# Reading a Nanobody Interface, One Replacement at a Time

The target is a bacterial transferase from Enterobacteriaceae, and the sequence shown may be only one domain of it. The binder is a nanobody, a single antibody domain that reaches its target mostly through three loops, CDR1, CDR2 and CDR3. Both the structures and the direction of every binding change come from computation, and no experiment has confirmed them.

Target sequence: MLHAYEYAIVEGNCVLKHHVLIGGNAVVRGEPILLDEHVVIQGESRISGAVIIENHVELTDHAVVEAFDGDTVHVRGPKVINGEERITRTPLAGLL

Starting nanobody: QVQLQESGGGLVQAGGSLRLSCAASGTIDDDYYMGWYRQAPGKQREWVAGILDRGFELYADFVKGRFTISRDNAKNTVFLQMNSLKPEDTAVYYCNRNSPNYYGGRNPWGKGTQVTVSS

This is the structural model for those sequences.
Amino acid sequence: MLHAYEYAIVEGNCVLKHHVLIGGNAVVRGEPILLDEHVVIQGESRISGAVIIENHVELTDHAVVEAFDGDTVHVRGPKVINGEERITRTPLAGLL
Amino acid sequence: QVQLQESGGGLVQAGGSLRLSCAASGTIDDDYYMGWYRQAPGKQREWVAGILDRGFELYADFVKGRFTISRDNAKNTVFLQMNSLKPEDTAVYYCNRNSPNYYGGRNPWGKGTQVTVSS
């Protein structure tokens, strides 16, 4: 079940499956985005890039989950990501 | 640590088919996401298709049913069957494998396998 509310943005190649809620001022943008099995994304949280989130995961406040440069970030719960927490996987060019 | 080897690329005429392989070796977890990506000269690497450990398949919009991802877990190998190839599919194809909840370090990319589609 998917709910997107007044200010939430969902763009890109997003696959939303069982029991997914996206609300608040959340921004979900990427390819691929897979959200499945009790995923709640609210507050001013942001998901960008190639991101897989599954199995009882909540993002709220200013949580960030992002991937760059063709990498993928995979979060498998149960897990709560809140406050200013940032989950990212950004490969550094060689020896930065 | 996991090592990945892409193979199966080559030169093919438009409309033809190729089957790419991504073989994993080393220390291999049963929990994974494996993605196929491609990069043409002068362009950014782009996602093509992916498969989860539980068998769920994901495809980029431009694939339009032309490519099929599959796997043989006994051999730790993931495949990309590419049909109805177009010149626009010309690129180096890479695979990558990710474990859930692991975010440290560089995600190693291999040398890839060249696919060239002539018109």

Residues are numbered sequentially along each chain as shown.

The target's site mixes strands and loops. Val15, Pro32, Leu34 and Ile52 offer greasy surface, as do Val73, Val75 and Ile87. Charge surrounds them: Glu31, Asp36, Glu54 and Asp71 are acidic, while Lys17, Arg76 and Arg89 are basic. In the starting model, the binder's CDR2 lies over the first greasy group, its CDR3 runs along His74 and Arg76 towards Arg89, and its CDR1 sits between them.

Each variant below changes the incumbent, meaning the best design so far. Try to answer each question before reading on.

## The tip of CDR1 and the far end of CDR3

What happens if G105T gives a bare glycine in CDR3 a small, polar side chain?

Prediction: the variant is level with the incumbent, which stays. Gly105 hardly meets the target, whereas Thr105 forms a backbone hydrogen bond to the target's Arg89 and touches its Leu92. Meanwhile the binder's Tyr102 loses its own backbone bond to Arg89. The gain and the loss may roughly cancel.

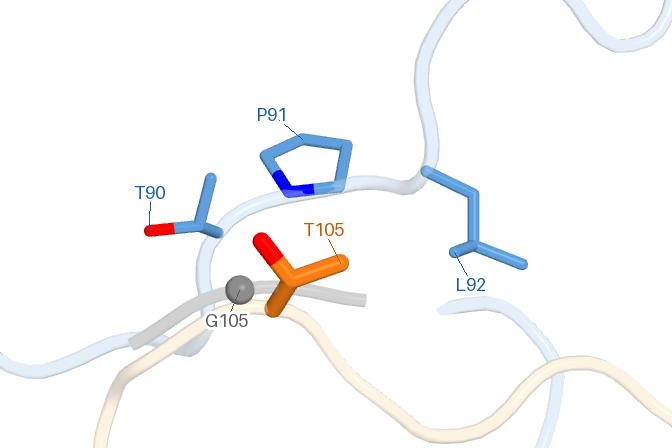
G105T, with the old side chain in gray, the new one in orange and the target's Thr90, Pro91 and Leu92 in blue. Here and below, any dashes link polar atoms that lie close in one sampled model; the discussion ignores those that don't recur across predictions.

In CDR1, can a leucine stand in for a tyrosine, as in Y33L?

Prediction: this variant comes out behind, and the incumbent stays. Tyr33 lies against the target's Ile52 and Thr72, and Leu33 still reaches both. The list of contacts therefore doesn't explain the drop. A plausible inference is that the smaller side chain, lacking an aromatic ring, covers the same neighbours less well.

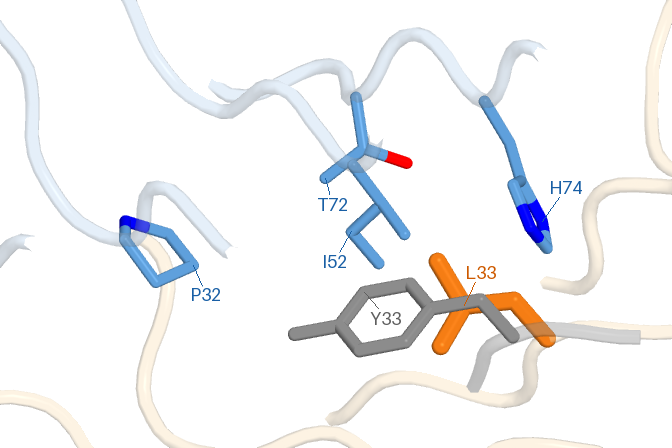
Y33L beside the target's Pro32, Ile52, Thr72 and His74.

Near the end of CDR3, what does N107T do by exchanging one polar side chain for another?

Prediction: the variant outperforms the incumbent in silico and replaces it. Asn107 has no lasting contact with the target. Thr107 rests against the target's Asp71, forms a backbone hydrogen bond to it, and uses its side chain to bond to the backbone of Thr72. The likely reason is that a small polar residue suits this polar loop. Some contacts of the binder's Tyr33, Tyr37 and Leu58 disappear, evidently at an acceptable price.

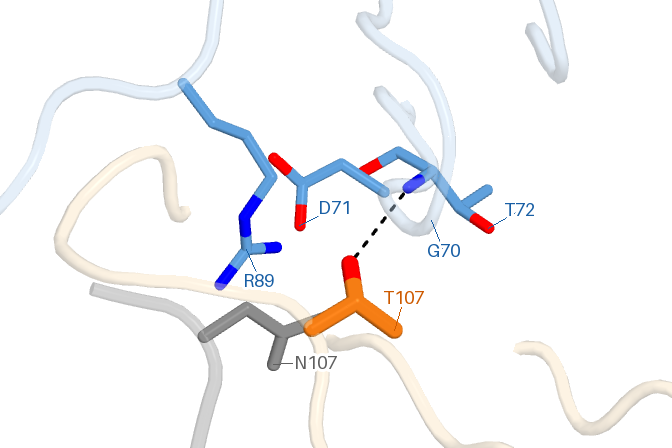
N107T beside the target's Gly70, Asp71, Thr72 and Arg89.

## The greasy patch under CDR2 and its charged border

Now two replacements arrive together, L58F + S99K: a larger, aromatic side chain in CDR2 and a positive charge in CDR3. Which way does the pair go?

Prediction: it is a better predicted binder and becomes the new incumbent. Leu58 covers the target's Val15 and Leu34; Phe58 covers both and adds Lys17. At position 99, serine and lysine alike only graze His74. The extra greasy surface of Phe58 is a reasonable explanation, but the two replacements were never separated, so the share owed to Lys99 is unknown. The gain comes even though Asp31 loses its salt bridge with the target's Arg76, and Arg54 its salt bridge with Asp36.

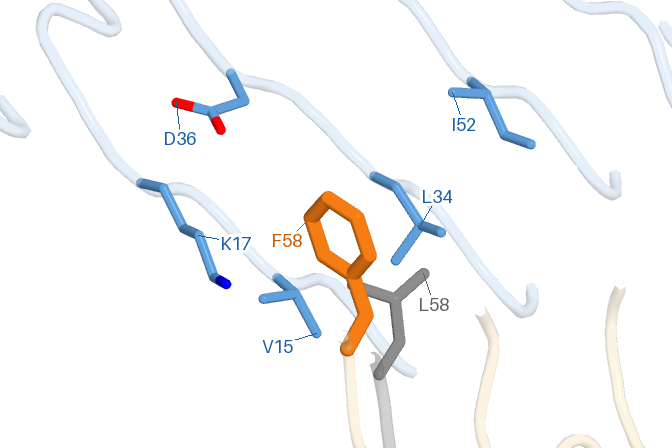
L58F beside the target's Val15, Lys17, Leu34, Asp36 and Ile52.

What if two arginines go at once, one in CDR2 and one in CDR3, through R54T + R106H?

Prediction: the effect is strongly negative, and the incumbent stays. The binder's Arg54 forms a salt bridge with the target's Glu54, while Thr54 makes no lasting contact. Arg106 pairs with Asp71, and its side chain also bonds to the backbone of Asp69; His106 keeps only a touch on Asp71. The whole pose shifts as well. Losing positive charge opposite acidic residues is the probable cause, though the pair cannot show which arginine matters more.

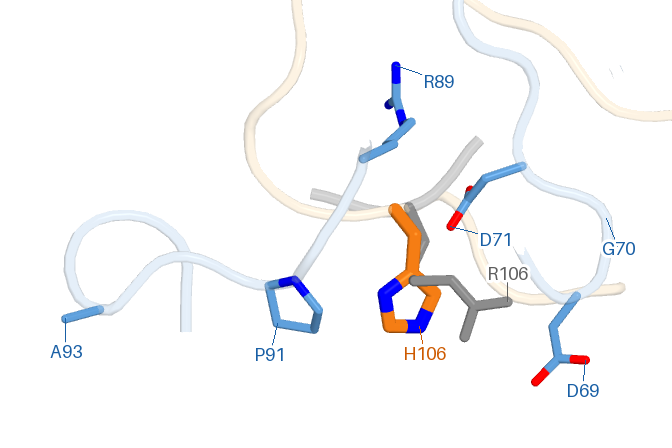
R106H beside the target's Asp69, Gly70, Asp71, Arg89, Pro91 and Ala93.

## The core of CDR3

Could bulky aromatic rings improve on two asparagines in the middle of CDR3, as in N98Y + N101W?

Prediction: the variant falls far behind, and the incumbent stays. Asn98 hydrogen-bonds to the target's Thr72 and Arg89. Asn101 shares a backbone-to-backbone bond with His74, and its side chain bonds to the backbone of Arg76. For the variant, the model cannot settle on a binding pose, so there are no new contacts to interpret. Large rings probably fit poorly where compact polar side chains were bonding, but the two effects cannot be told apart.

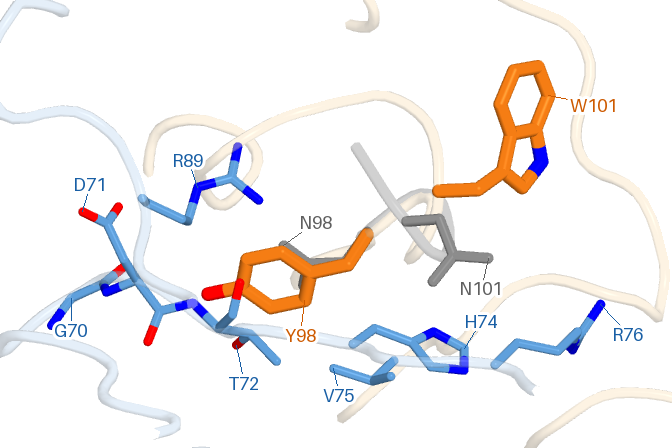
N98Y and N101W, laid onto the earlier design's pose, near the target's Thr72, His74, Arg76 and Arg89.

What about Y33W + F58I, which enlarges the ring in CDR1 and removes the one in CDR2?

Prediction: the pair is a far poorer predicted binder, and the incumbent stays. Trp33 keeps Ile52 and gains the target's Pro32 and Thr72, but loses Leu34. Phe58 had covered Val15, Lys17 and Leu34; Ile58 reaches only Pro32. The lost cover at position 58 is the more visible damage, yet the combination doesn't prove that it is the cause.

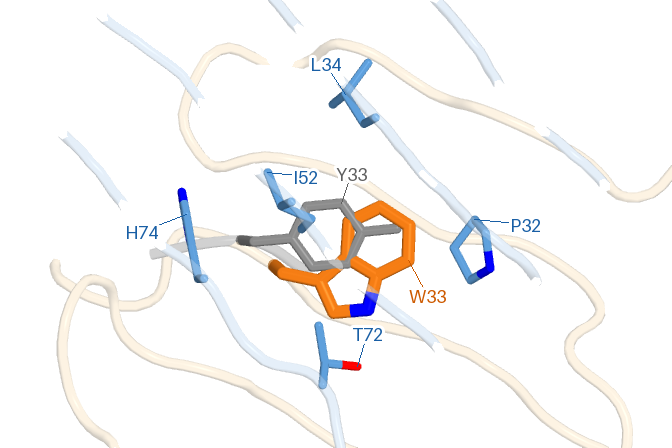
Y33W beside the target's Pro32, Leu34, Ile52, Thr72 and His74.

With basic Arg89 nearby, would G105D put a useful negative charge in CDR3?

Prediction: it is expected to reduce affinity by a large margin, and the incumbent stays. In the incumbent, Gly105 makes a backbone hydrogen bond to the target's Arg89. Asp105 loses it and merely grazes Arg89 and Leu92, with no salt bridge formed. Losing that bond is one likely factor. Asp31 regains its salt bridge with Arg76, but this does not rescue the variant.

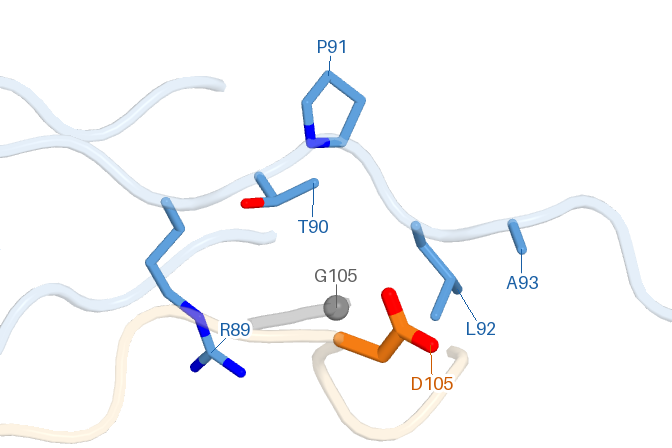
G105D beside the target's Arg89, Thr90, Pro91, Leu92 and Ala93.

Y102D, also in CDR3, swaps a large aromatic side chain for a small acidic one. Does it matter?

Prediction: the variant underperforms badly in silico, and the incumbent stays. Both Tyr102 and Asp102 make a backbone hydrogen bond to the target's Arg89, so the contacts at this position don't explain the result. Elsewhere, Tyr33 loses Leu34 and Trp47 loses Val15, but whether those shifts drive the drop is unclear.

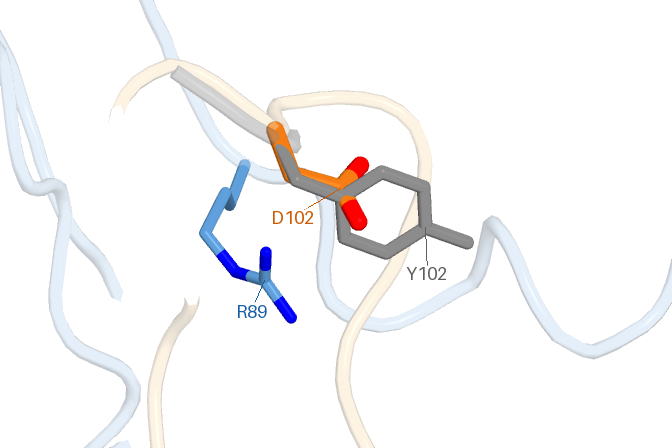
Y102D beside the target's Arg89.

## The edges of CDR1 and CDR2

At the rim of CDR1, what does Y32D do?

Prediction: it comes out far behind, and the incumbent stays. Tyr32 only skims the target's His74 and Arg76, and Asp32 has no lasting contact. Asp31 even regains its salt bridge with Arg76. Nothing in the contacts accounts for so large a drop.

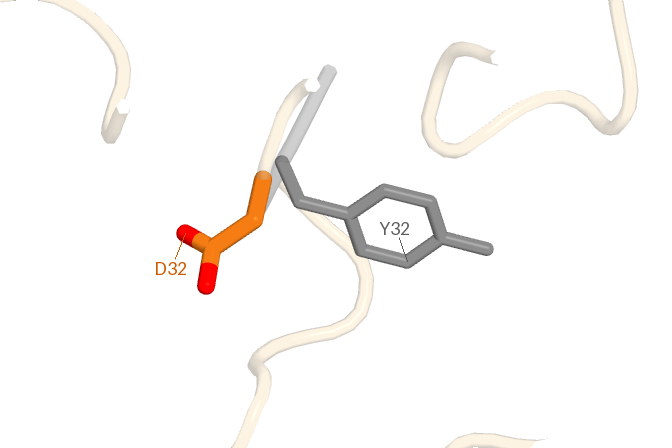
Y32D, where no target residue is close enough to be drawn.

In CDR2, F56A cuts a large aromatic side chain down to a methyl group. What follows?

Prediction: the predicted effect is positive, and this variant becomes the incumbent. Phe56 makes only slight contact with the target's Asp36, and Ala56 makes no more. What changes lies nearby: Arg54 regains its salt bridge with Asp36, and Asp31 regains its own with Arg76. Perhaps removing an underused bulky group leaves these charged neighbours freer to pair.

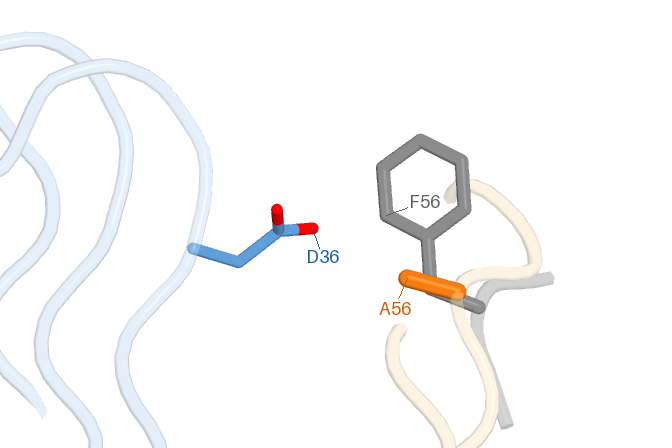
F56A beside the target's Asp36.

Does position 58 need its ring, or will F58L do?

Prediction: the variant is a poorer predicted binder, and the incumbent stays. Phe58 covers the target's Val15, Lys17, Leu34 and Asp36, whereas Leu58 holds only Val15 and Leu34. The smaller side chain presumably leaves part of the patch uncovered.

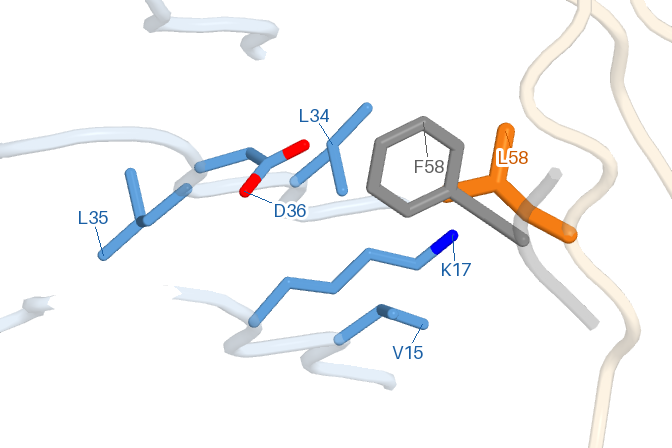
F58L beside the target's Val15, Lys17, Leu34, Leu35 and Asp36.

## Where CDR2 and CDR3 meet acidic residues

How does L52Y + T107S fare, with a polar ring added in CDR2 and a methyl group trimmed in CDR3?

Prediction: it comes out behind, and the incumbent stays. Tyr52 keeps its contact with the target's Glu54 and gains a hydrogen bond to Asp36, but Arg54 loses its salt bridge with that same Asp36. Ser107 keeps the bonds to Asp71 and Thr72 and loses the one to Arg89. The new bond may simply cost an older, charged one; which replacement does more harm stays open.

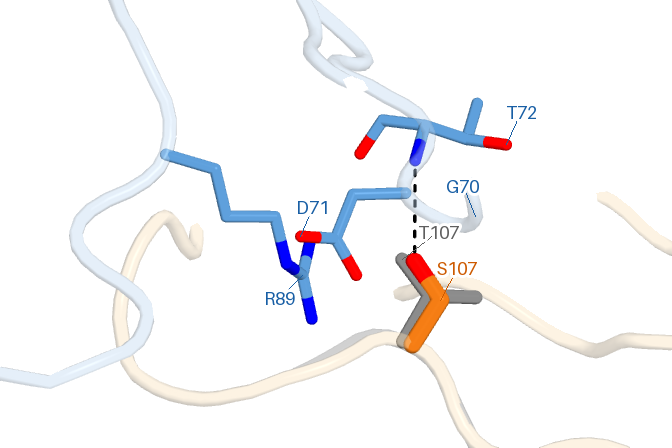
T107S beside the target's Gly70, Asp71, Thr72 and Arg89.

Back at the rim of CDR1, what if Y32A removes the side chain without adding charge?

Prediction: the variant is on a par with the incumbent, which stays. Tyr32's faint touch on His74 and Arg76 vanishes, as does Asp31's salt bridge with Arg76, at no clear cost. Set beside Y32D, this suggests that the negative charge, rather than the missing ring, is the problem there.

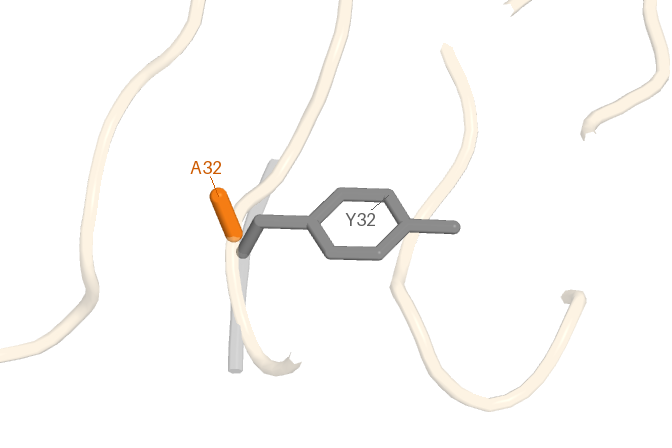
Y32A, where no target residue is close enough to be drawn.

In CDR2, what does L52D do by making a greasy position acidic?

Prediction: affinity is expected to fall sharply, and the incumbent stays. Leu52 rests against the target's Glu54, and Asp52 brings a second negative charge close to it. Repulsion between like charges is the likely reason. The pose shifts too, and Arg106 loses its bond to the backbone of Asp69.

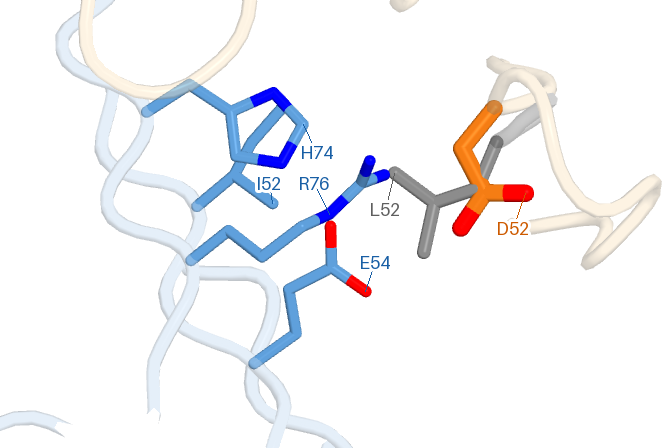
L52D beside the target's Ile52, Glu54, His74 and Arg76.

Finally, G105W + T107H places two larger rings near the end of CDR3. Do they help?

Prediction: the pair underperforms in silico, and the incumbent stays. Trp105 keeps the backbone bond to the target's Arg89, but His107 loses every lasting contact that Thr107 had with Asp71, Thr72 and Arg89. That loss is the likelier cause, though the two replacements were not tested apart.

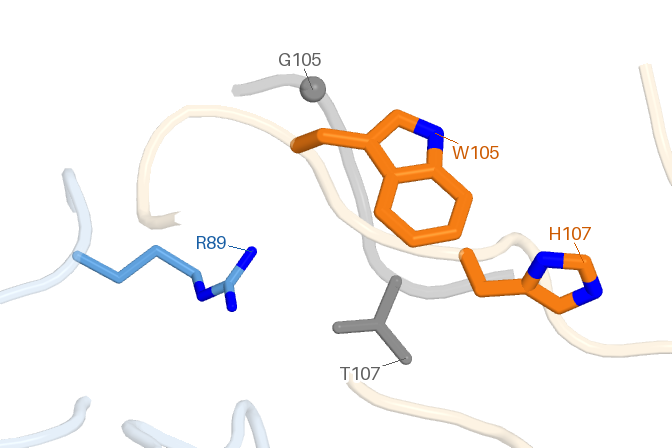
G105W and T107H, with the old binder laid onto the new pose, beside the target's Arg89.

## The finished interface

The overall best is the F56A variant, which also carries N107T, L58F and S99K. It is predicted to bind far better than the starting nanobody.

Final nanobody: QVQLQESGGGLVQAGGSLRLSCAASGTIDDDYYMGWYRQAPGKQREWVAGILDRGAEFYADFVKGRFTISRDNAKNTVFLQMNSLKPEDTAVYYCNRNKPNYYGGRTPWGKGTQVTVSS

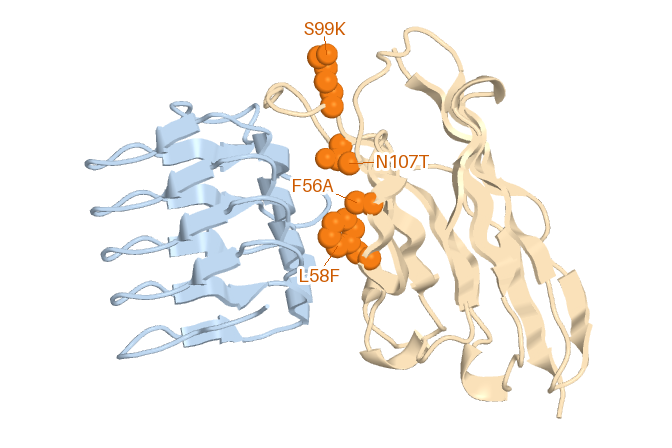
The whole final complex, with the target in pale blue, the binder in pale orange and the side chains that differ from the start as orange spheres.

## What this target wants from a binder

The predictions favor a broad aromatic side chain at position 58, over the target's Val15, Lys17 and Leu34. Leucine there falls behind, and isoleucine does so in a pair. Tyrosine is the best residue tried at 33, although tryptophan was tested only alongside F58I.

Charge should oppose charge. Arg54 faces the target's Asp36 and Glu54, and Arg106 faces Asp71; losing both arginines together is costly. Position 52 should stay greasy, since an acid there sits close to Glu54. Asp31's salt bridge with Arg76 comes and goes without tracking the outcome, so it is a poor guide by itself.

In CDR3, small polar residues look best. Threonine at 107 beats asparagine, while serine and histidine trail it in paired variants. Asn98 and Asn101 are worth keeping, since enlarging both loses the pose. Position 105 accepts glycine or threonine but not aspartate, and Tyr102 should not become aspartate either.

At the edges, bulk earns little: alanine is favored at 56 and tolerated at 32, where a negative charge is not. The value of Lys99 remains unknown.